Researcher: The target is a PqqD family protein from the TACK group, possibly just one domain: MAAEKLFRRGQLGETPQGEKLLVNDKGMAYLVSDPVIAIWSSFEGNTPEEVVQEVAAVIGRDPSEVREPIMQIVSQLKEAELLAPGE

The starting binder is a nanobody, numbered sequentially along its chain: EVQLVESGGGLVQPGGSLRLSCAASGFSISDYSMAWFRQAPGKEREFVAESDEDLRLDYGASVVGRFTMSRDDSKNTVYLQMNSLRAEDTAVYYCAAFRRHPTYLSRIYWGQGTLVTVSS

Structure prediction before any mutation:
Amino acid sequence: MAAEKLFRRGQLGETPQGEKLLVNDKGMAYLVSDPVIAIWSSFEGNTPEEVVQEVAAVIGRDPSEVREPIMQIVSQLKEAELLAPGE
Amino acid sequence: EVQLVESGGGLVQPGGSLRLSCAASGFSISDYSMAWFRQAPGKEREFVAESDEDLRLDYGASVVGRFTMSRDDSKNTVYLQMNSLRAEDTAVYYCAAFRRHPTYLSRIYWGQGTLVTVSS
């Protein structure tokens, strides 16, 4: 299991067209899809593997089917400063 | 490294025309969706026009038929031709660049904006 606990950072926003944005604490905006928002919202002191298990259970799929996409999303969210370890 | 610089804003009478430019540097516009947005004082930023990575054009309902977006690949620049201008078109116009179909996230890059005032 990944041991690092992560917390979501930033704010959810929206373009006038209704497209979703995440805005980090530095004011950088990112266009995101609903799956990304769902993953981002799940982090309140969770490891990425815990989120993989939770998502897999909710959608009724084997964790192995969703692990790679979720880990890629987590990596990109961390790079965008939308996830960070502890407070 | 990525920069977007708008120009061409100014004061114009109702019914007039204006052409905005957005010069891009640090990337090729062919790899990005390029868009225009606008923001009037006290209002939300409003979508105006987009030329996506596949060169498809899309326009906001309030400007369709009056505004035309185009590209000049040799100058790495996009344009917004604004015709039949109305007072409600008064706003700061922003150029934006992003990838509409990213793997998961796409950072939005913004220019500094150029002011368009439509007033008699």
């Amino acid at each position: 299991m990944a041991a690092e606990k992560l917390f979501r950072r930033g704010q959810l926003g929206e373009t006038p067209q209704g497209e979703k944005l995440l805005v980090n604490d530095k004011g950088m905006a990112y266009l995101v899809s609903d799956p990304v928002i769902a993953i981002w919202s799940s982090f309140e002191g969770n490891t990425p593997e815990e989120v993989v298990q939770e998502v897999a259970a909710v959608i009724g799929r084997d964790p192995s089917e969703v692990r790679e996409p979720i880990m890629q999303i987590v990596s990109q969210l961390k790079e965008a400063e939308l996830l960070a370890p502890g407070e | 490294e990525v920069q977007l610089v708008e120009s061409g804003g100014g004061l114009v009478q109702p019914g007039g025309s204006l052409r905005l430019s957005c010069a891009a540097s640090g990337f090729s516009i062919s790899d990005y969706s390029m868009a225009w947005f606008r923001q009037a004082p006290g209002k939300e930023r409003e979508f105006v026009a987009e030329s996506d990575e596949d060169l498809r054009l899309d326009y906001g309902a309030s400007v369709v038929g009056r505004f035309t977006m185009s590209r000049d690949d040799s100058k790495n620049t996009v344009y917004l031709q604004m015709n039949s201008l109305r007072a409600e078109d008064t706003a700061v116009y922003y150029c934006a660049a992003f990838r509409r179909h990213p793997t998961y996230l796409s950072r939005i890059y913004w220019g500094q904006g150029t002011l368009v005032t439509v007033s008699s």

How does it sit?

Modeller: Mostly through CDR3. Binder residues 106 and 108 pair backbones with target strand residues Leu31 and Ala29, while binder Tyr104 and Leu105 lie against helices. Every structure and effect here comes from a computed prediction of the interface, not a measurement. Each round is compared with the template, the best design so far.

Researcher: Binder Ile108 rests on target Ala29 and Leu31. Does p.Ile108Glu make binding less effective?

Modeller: Yes, in the prediction. No reliable pose emerges; burying a charge against these nonpolar residues is probably costly.

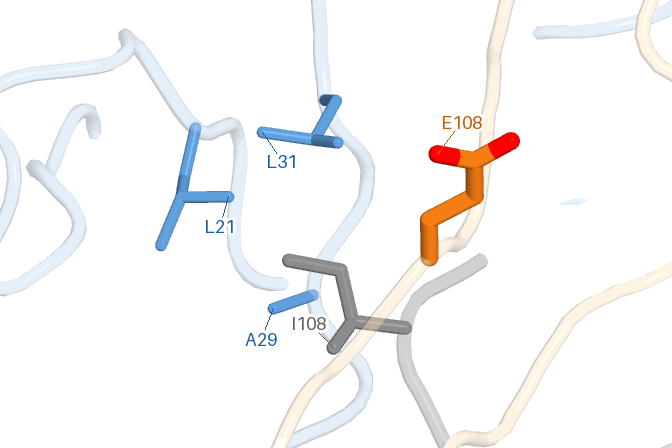
p.Ile108Glu by target Leu21, Ala29 and Leu31, with the old side chain gray, the new orange and target residues blue. These views use one predicted model apiece and draw its polar contacts as dashes; a bond that most other predictions lack is treated as absent in the text.

Researcher: Phe98 touches target Leu31; Tyr104 touches target Val36, Ile73 and Gln76 and hydrogen-bonds to Gln72. Does p.Phe98Met with p.Tyr104Phe reduce affinity?

Modeller: Yes, predicted affinity drops, and the placement is uncertain. Losing either the ring at 98 or the hydroxyl at 104 could be responsible.

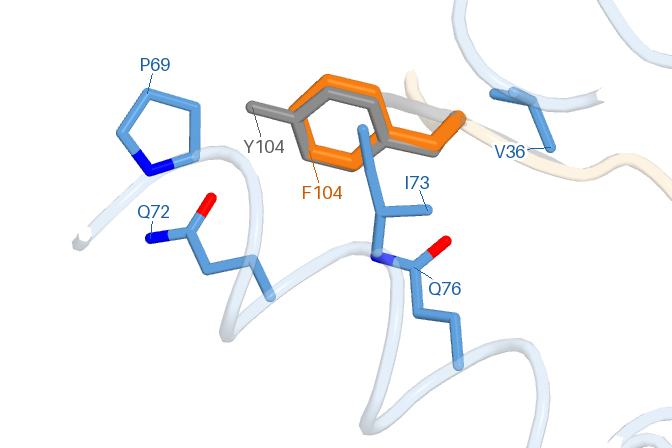
p.Tyr104Phe by target Val36, Gln72, Ile73 and Gln76.

Researcher: Leu105 nestles among target Tyr30, Val36, Gln76 and Leu77; Arg107 lies on target Met28 and Tyr30. Does p.Leu105Trp with p.Arg107Leu gain or lose affinity?

Modeller: It loses predicted affinity and docks unconvincingly. Tryptophan may be too bulky, or leucine too short to replace arginine.

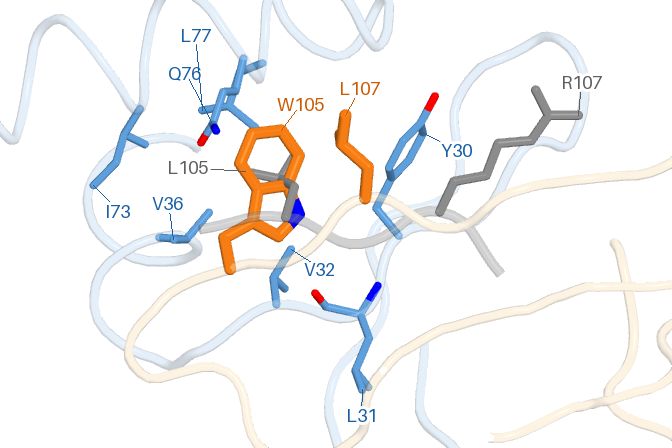
p.Leu105Trp and p.Arg107Leu by target Tyr30, Val36, Gln76 and Leu77.

Researcher: Pro102 has no steady contact. Which way would p.Pro102Tyr move binding, alongside p.Leu105Met at that same site?

Modeller: Upward, as modelled, and this becomes the template. Tyr102 covers target Leu31 and Val32, Met105 touches target Tyr30, Val32, Gln76 and Leu77, and binder Tyr104 gains a backbone hydrogen bond with target Ser33. Added nonpolar packing and longer backbone pairing may both help.

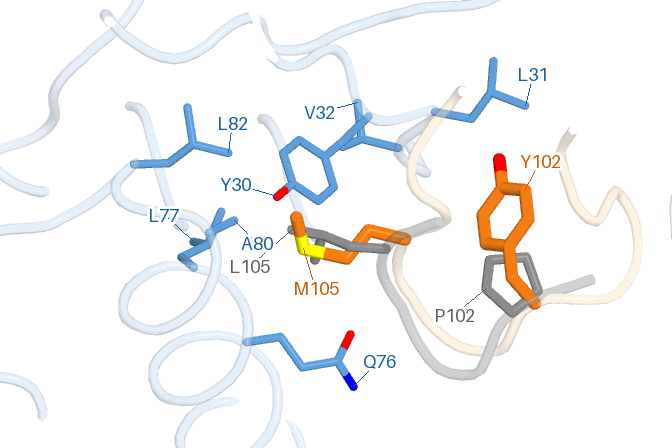
p.Leu105Met and p.Pro102Tyr by target Tyr30, Leu31, Val32 and Leu77.

Researcher: Glu50, in CDR2, grazes target Gln17, and Tyr102 covers Leu31 and Val32. If the template acquires p.Glu50Asp and p.Tyr102Trp, where does binding go?

Modeller: Far downward, most likely, with no dependable pose. The larger ring may fit poorly, though the shortened acid could also matter.

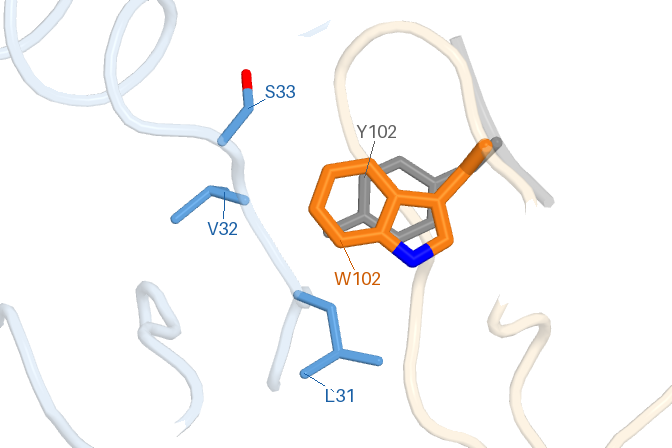
p.Tyr102Trp by target Leu31, Val32 and Ser33.

Researcher: Does p.Tyr102Ile alone, replacing that same ring, make binding less effective?

Modeller: Yes, by prediction. Ile102 holds no steady contact, suggesting that a short, branched chain cannot cover the patch.

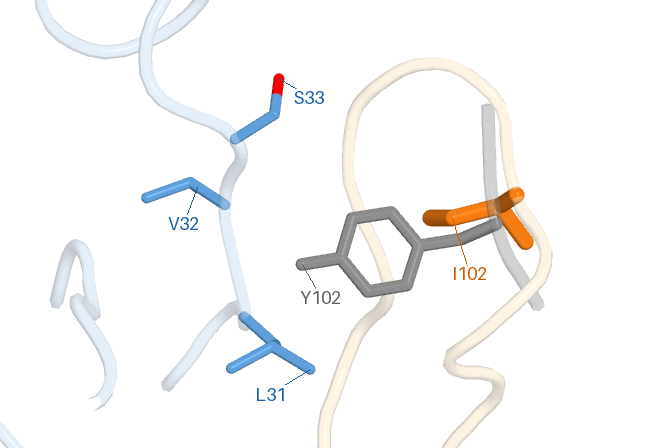
p.Tyr102Ile by target Leu31, Val32 and Ser33.

Researcher: And does p.Tyr102Leu reduce affinity?

Modeller: Yes, predicted affinity falls sharply, and the pose becomes unreliable. Hydrophobicity alone seems insufficient; tyrosine's shape probably matters.

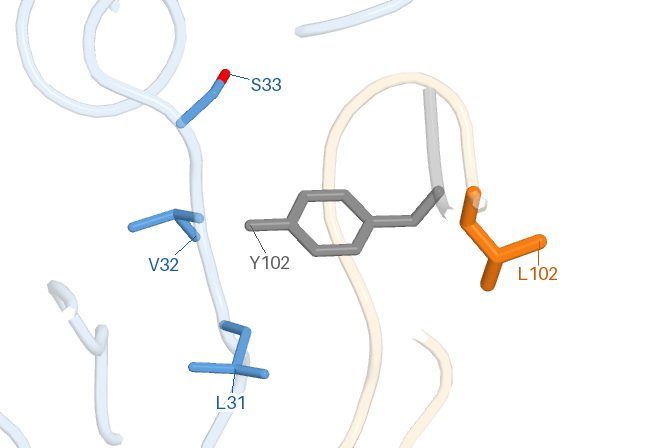
p.Tyr102Leu by target Leu31, Val32 and Ser33.

Researcher: Arg100 forms a salt bridge with target Glu19. Does p.Arg100Tyr gain or lose affinity?

Modeller: It loses a great deal in the model, which cannot place it confidently. Neutral tyrosine cannot supply that charge pair, a likely cause.

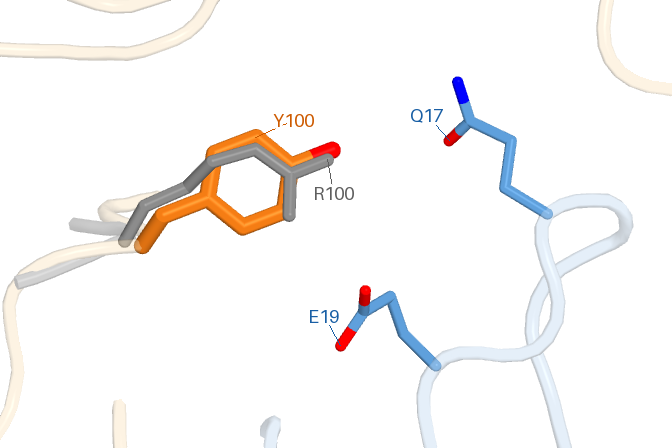
p.Arg100Tyr by target Gln17 and Glu19.

Researcher: Tyr104 still lies on the helices, bonded to target Gln72; Ile108 touches target Leu21, Ala29 and Leu31. Which way would p.Tyr104Asn with p.Ile108Tyr move binding?

Modeller: Upward, the prediction says, and both join the template. Asn104 keeps the Ser33 backbone bond and hydrogen-bonds to target Gln76 instead of Gln72. Tyr108 retains the earlier contacts and adds target Thr15. A compact amide and a broader ring may each fit better, but their shares are unresolved.

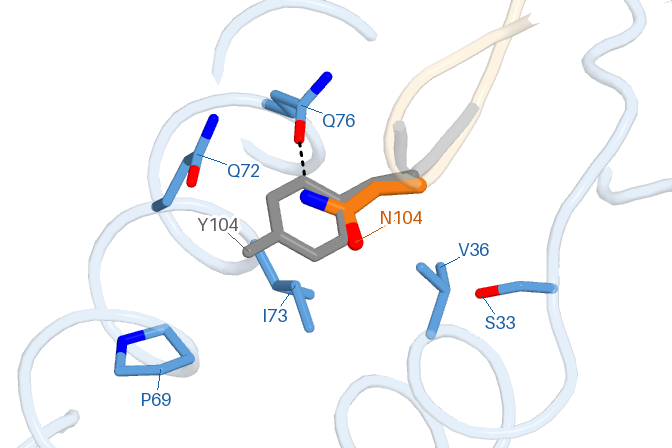
p.Tyr104Asn by target Ser33, Val36, Gln72 and Gln76.

Researcher: Tyr102 and Tyr108 both lean on target Leu31. If the template acquires p.Tyr102Leu and p.Tyr108Ser, where does binding go?

Modeller: Steeply down, most likely, with no trustworthy pose. Leu102 is already unfavorable alone, and little serine presumably gives up further packing.

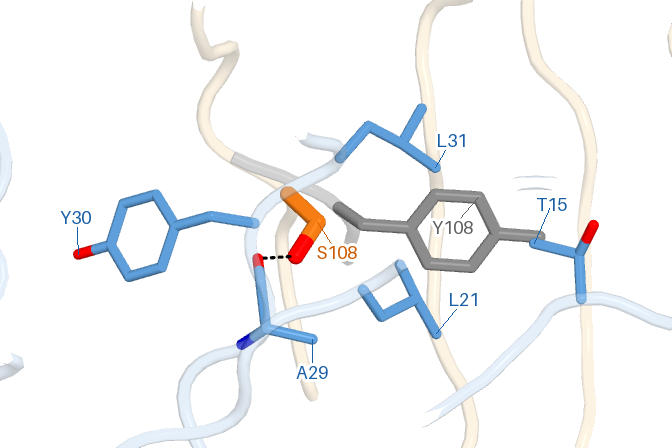
p.Tyr108Ser by target Thr15, Leu21, Ala29 and Leu31.

Researcher: Asn104 bonds to target Ser33 and Gln76, and Met105 sits between strand and helix. Does p.Asn104Ala with p.Met105Tyr make binding less effective?

Modeller: Yes, much less in the prediction, and docking is uncertain. Alanine has no side-chain hydrogen bond to offer, and tyrosine may crowd the site.

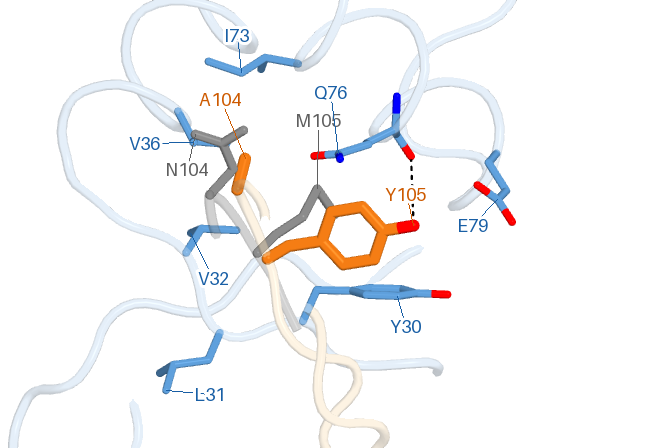
p.Met105Tyr and p.Asn104Ala by target Tyr30, Val32, Ile73 and Gln76.

Researcher: Leu57, in CDR2, has no steady contact; Tyr108 spans target Thr15, Leu21, Ala29 and Leu31. Does p.Leu57Thr with p.Tyr108Ile reduce affinity?

Modeller: Yes, modelled affinity decreases. Thr57 also lacks steady contact, while Ile108 keeps its backbone bond but packs only against Leu31. That smaller footprint is the likelier cause.

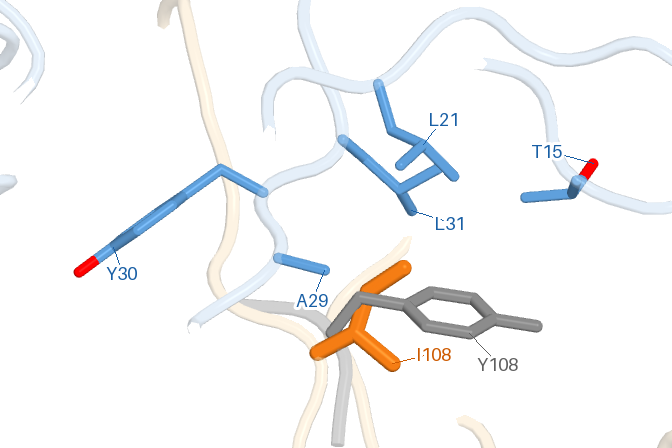
p.Tyr108Ile by target Thr15, Leu21, Ala29 and Leu31.

Researcher: His101 has no lasting contact with the target. Does p.His101Arg gain or lose affinity?

Modeller: It gains predicted affinity and enters the template. Arg101 makes no lasting contact either, so contacts don't explain the gain.

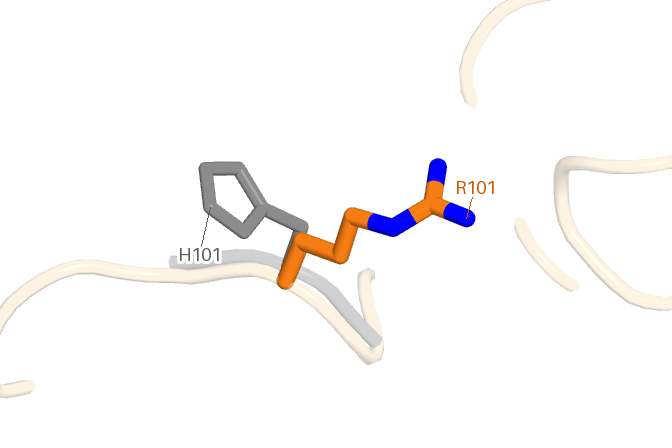
p.His101Arg, with no target residue near enough to draw.

Researcher: Arg99 brushes target Leu31; Met105 touches target Tyr30, Val32, Gln76 and Leu77. Which way would p.Arg99Pro with p.Met105Leu move binding?

Modeller: Strongly downward, as computed, with no settled pose. The starting design accommodates Leu105, so I suspect proline distorts the loop, though neither swap is isolated.

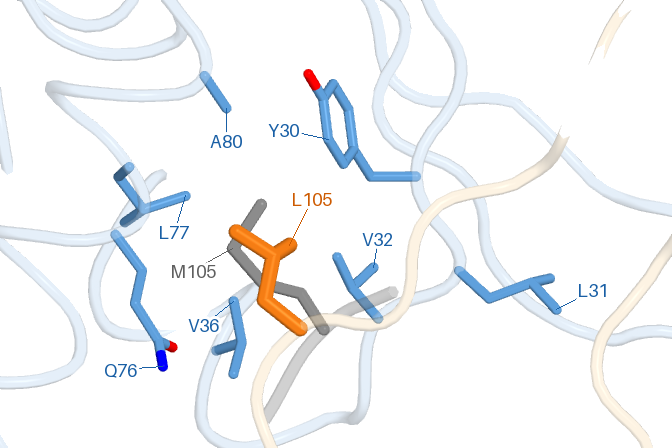
p.Met105Leu by target Tyr30, Val32, Gln76 and Leu77.

Researcher: Thr103 only skims target Gln76. If the template acquires p.Thr103Asn, again with p.Arg99Pro, where does binding go?

Modeller: Far down, most likely. Pro99 still brushes Leu31, and Asn103 skims target Gln72 and Gln76, so contacts explain little. The shared proline is suspect, perhaps through its restricted backbone.

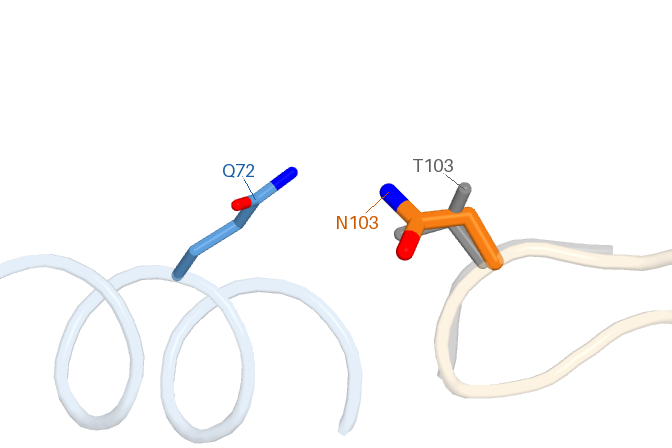
p.Thr103Asn by target Gln72.

Researcher: Ser106 pairs backbones with target Leu31, and Tyr108 with Ala29. Does p.Ser106Gln with p.Tyr108Phe make binding less effective?

Modeller: Yes, predicted binding is far weaker. Both positions keep their contacts; binder Asn104 gains packing on target Gln76, and binder Trp110 loses target Ala29. Glutamine's bulk or the missing hydroxyl may matter, but the contacts hardly explain such a drop.

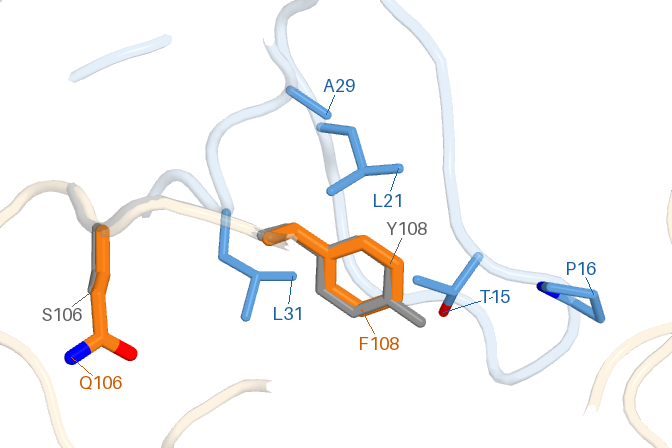
p.Tyr108Phe and p.Ser106Gln by target Thr15, Leu21, Ala29 and Leu31.

Researcher: Arg100 pairs with target Glu19; Arg107 lies on target Met28 and Tyr30 and bonds to Ala29's backbone. Does p.Arg100Tyr with p.Arg107Ile reduce affinity?

Modeller: Yes, predicted affinity plunges, leaving no credible pose. Tyr100 does that alone, so isoleucine's effect is unclear.

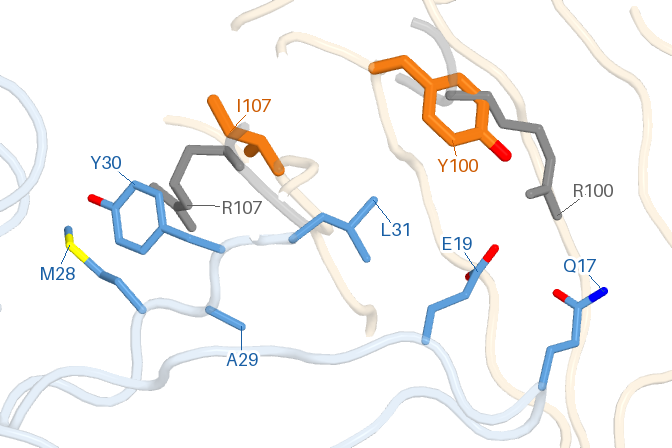
p.Arg107Ile and p.Arg100Tyr, overlaid on the earlier design's pose, by target Glu19, Met28, Ala29 and Tyr30.

Researcher: Which design is best overall?

Modeller: The one carrying p.His101Arg, p.Pro102Tyr, p.Tyr104Asn, p.Leu105Met and p.Ile108Tyr. Its predicted binding is far better than the start's, with a confidently modelled interface: EVQLVESGGGLVQPGGSLRLSCAASGFSISDYSMAWFRQAPGKEREFVAESDEDLRLDYGASVVGRFTMSRDDSKNTVYLQMNSLRAEDTAVYYCAAFRRRYTNMSRYYWGQGTLVTVSS

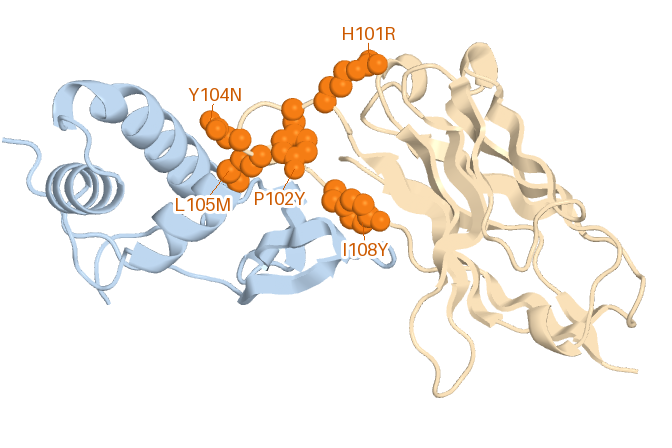
The final complex, target pale blue and binder pale orange, with side chains that differ from the start as orange spheres.

Researcher: What does this target want from a binder?

Modeller: The predictions favor a CDR3 whose backbone, at 104, 106 and 108, pairs with target Ser33, Leu31 and Ala29. Around it they favor tyrosines at 102 and 108 over the nonpolar strand surface, flexible methionine at 105 between strand and helix, and asparagine at 104 bonding to target Gln76. Binder Arg100 supplies the charge for target Glu19, and Arg101 helps for unclear reasons.

Binder Phe98, Ser106 and Arg107 seem worth keeping, though they change only in paired swaps. Framework Phe37, Arg45, Phe47 and Trp110 add packing on target Pro16, Gln17 and Ala29.

The predictions disfavor an acid at 108, aliphatic chains at 102 and losing the salt bridge at 100. Less certainly, since the evidence is paired, they disfavor smaller side chains at 108, aromatics at 105, tryptophan at 102 and proline at 99.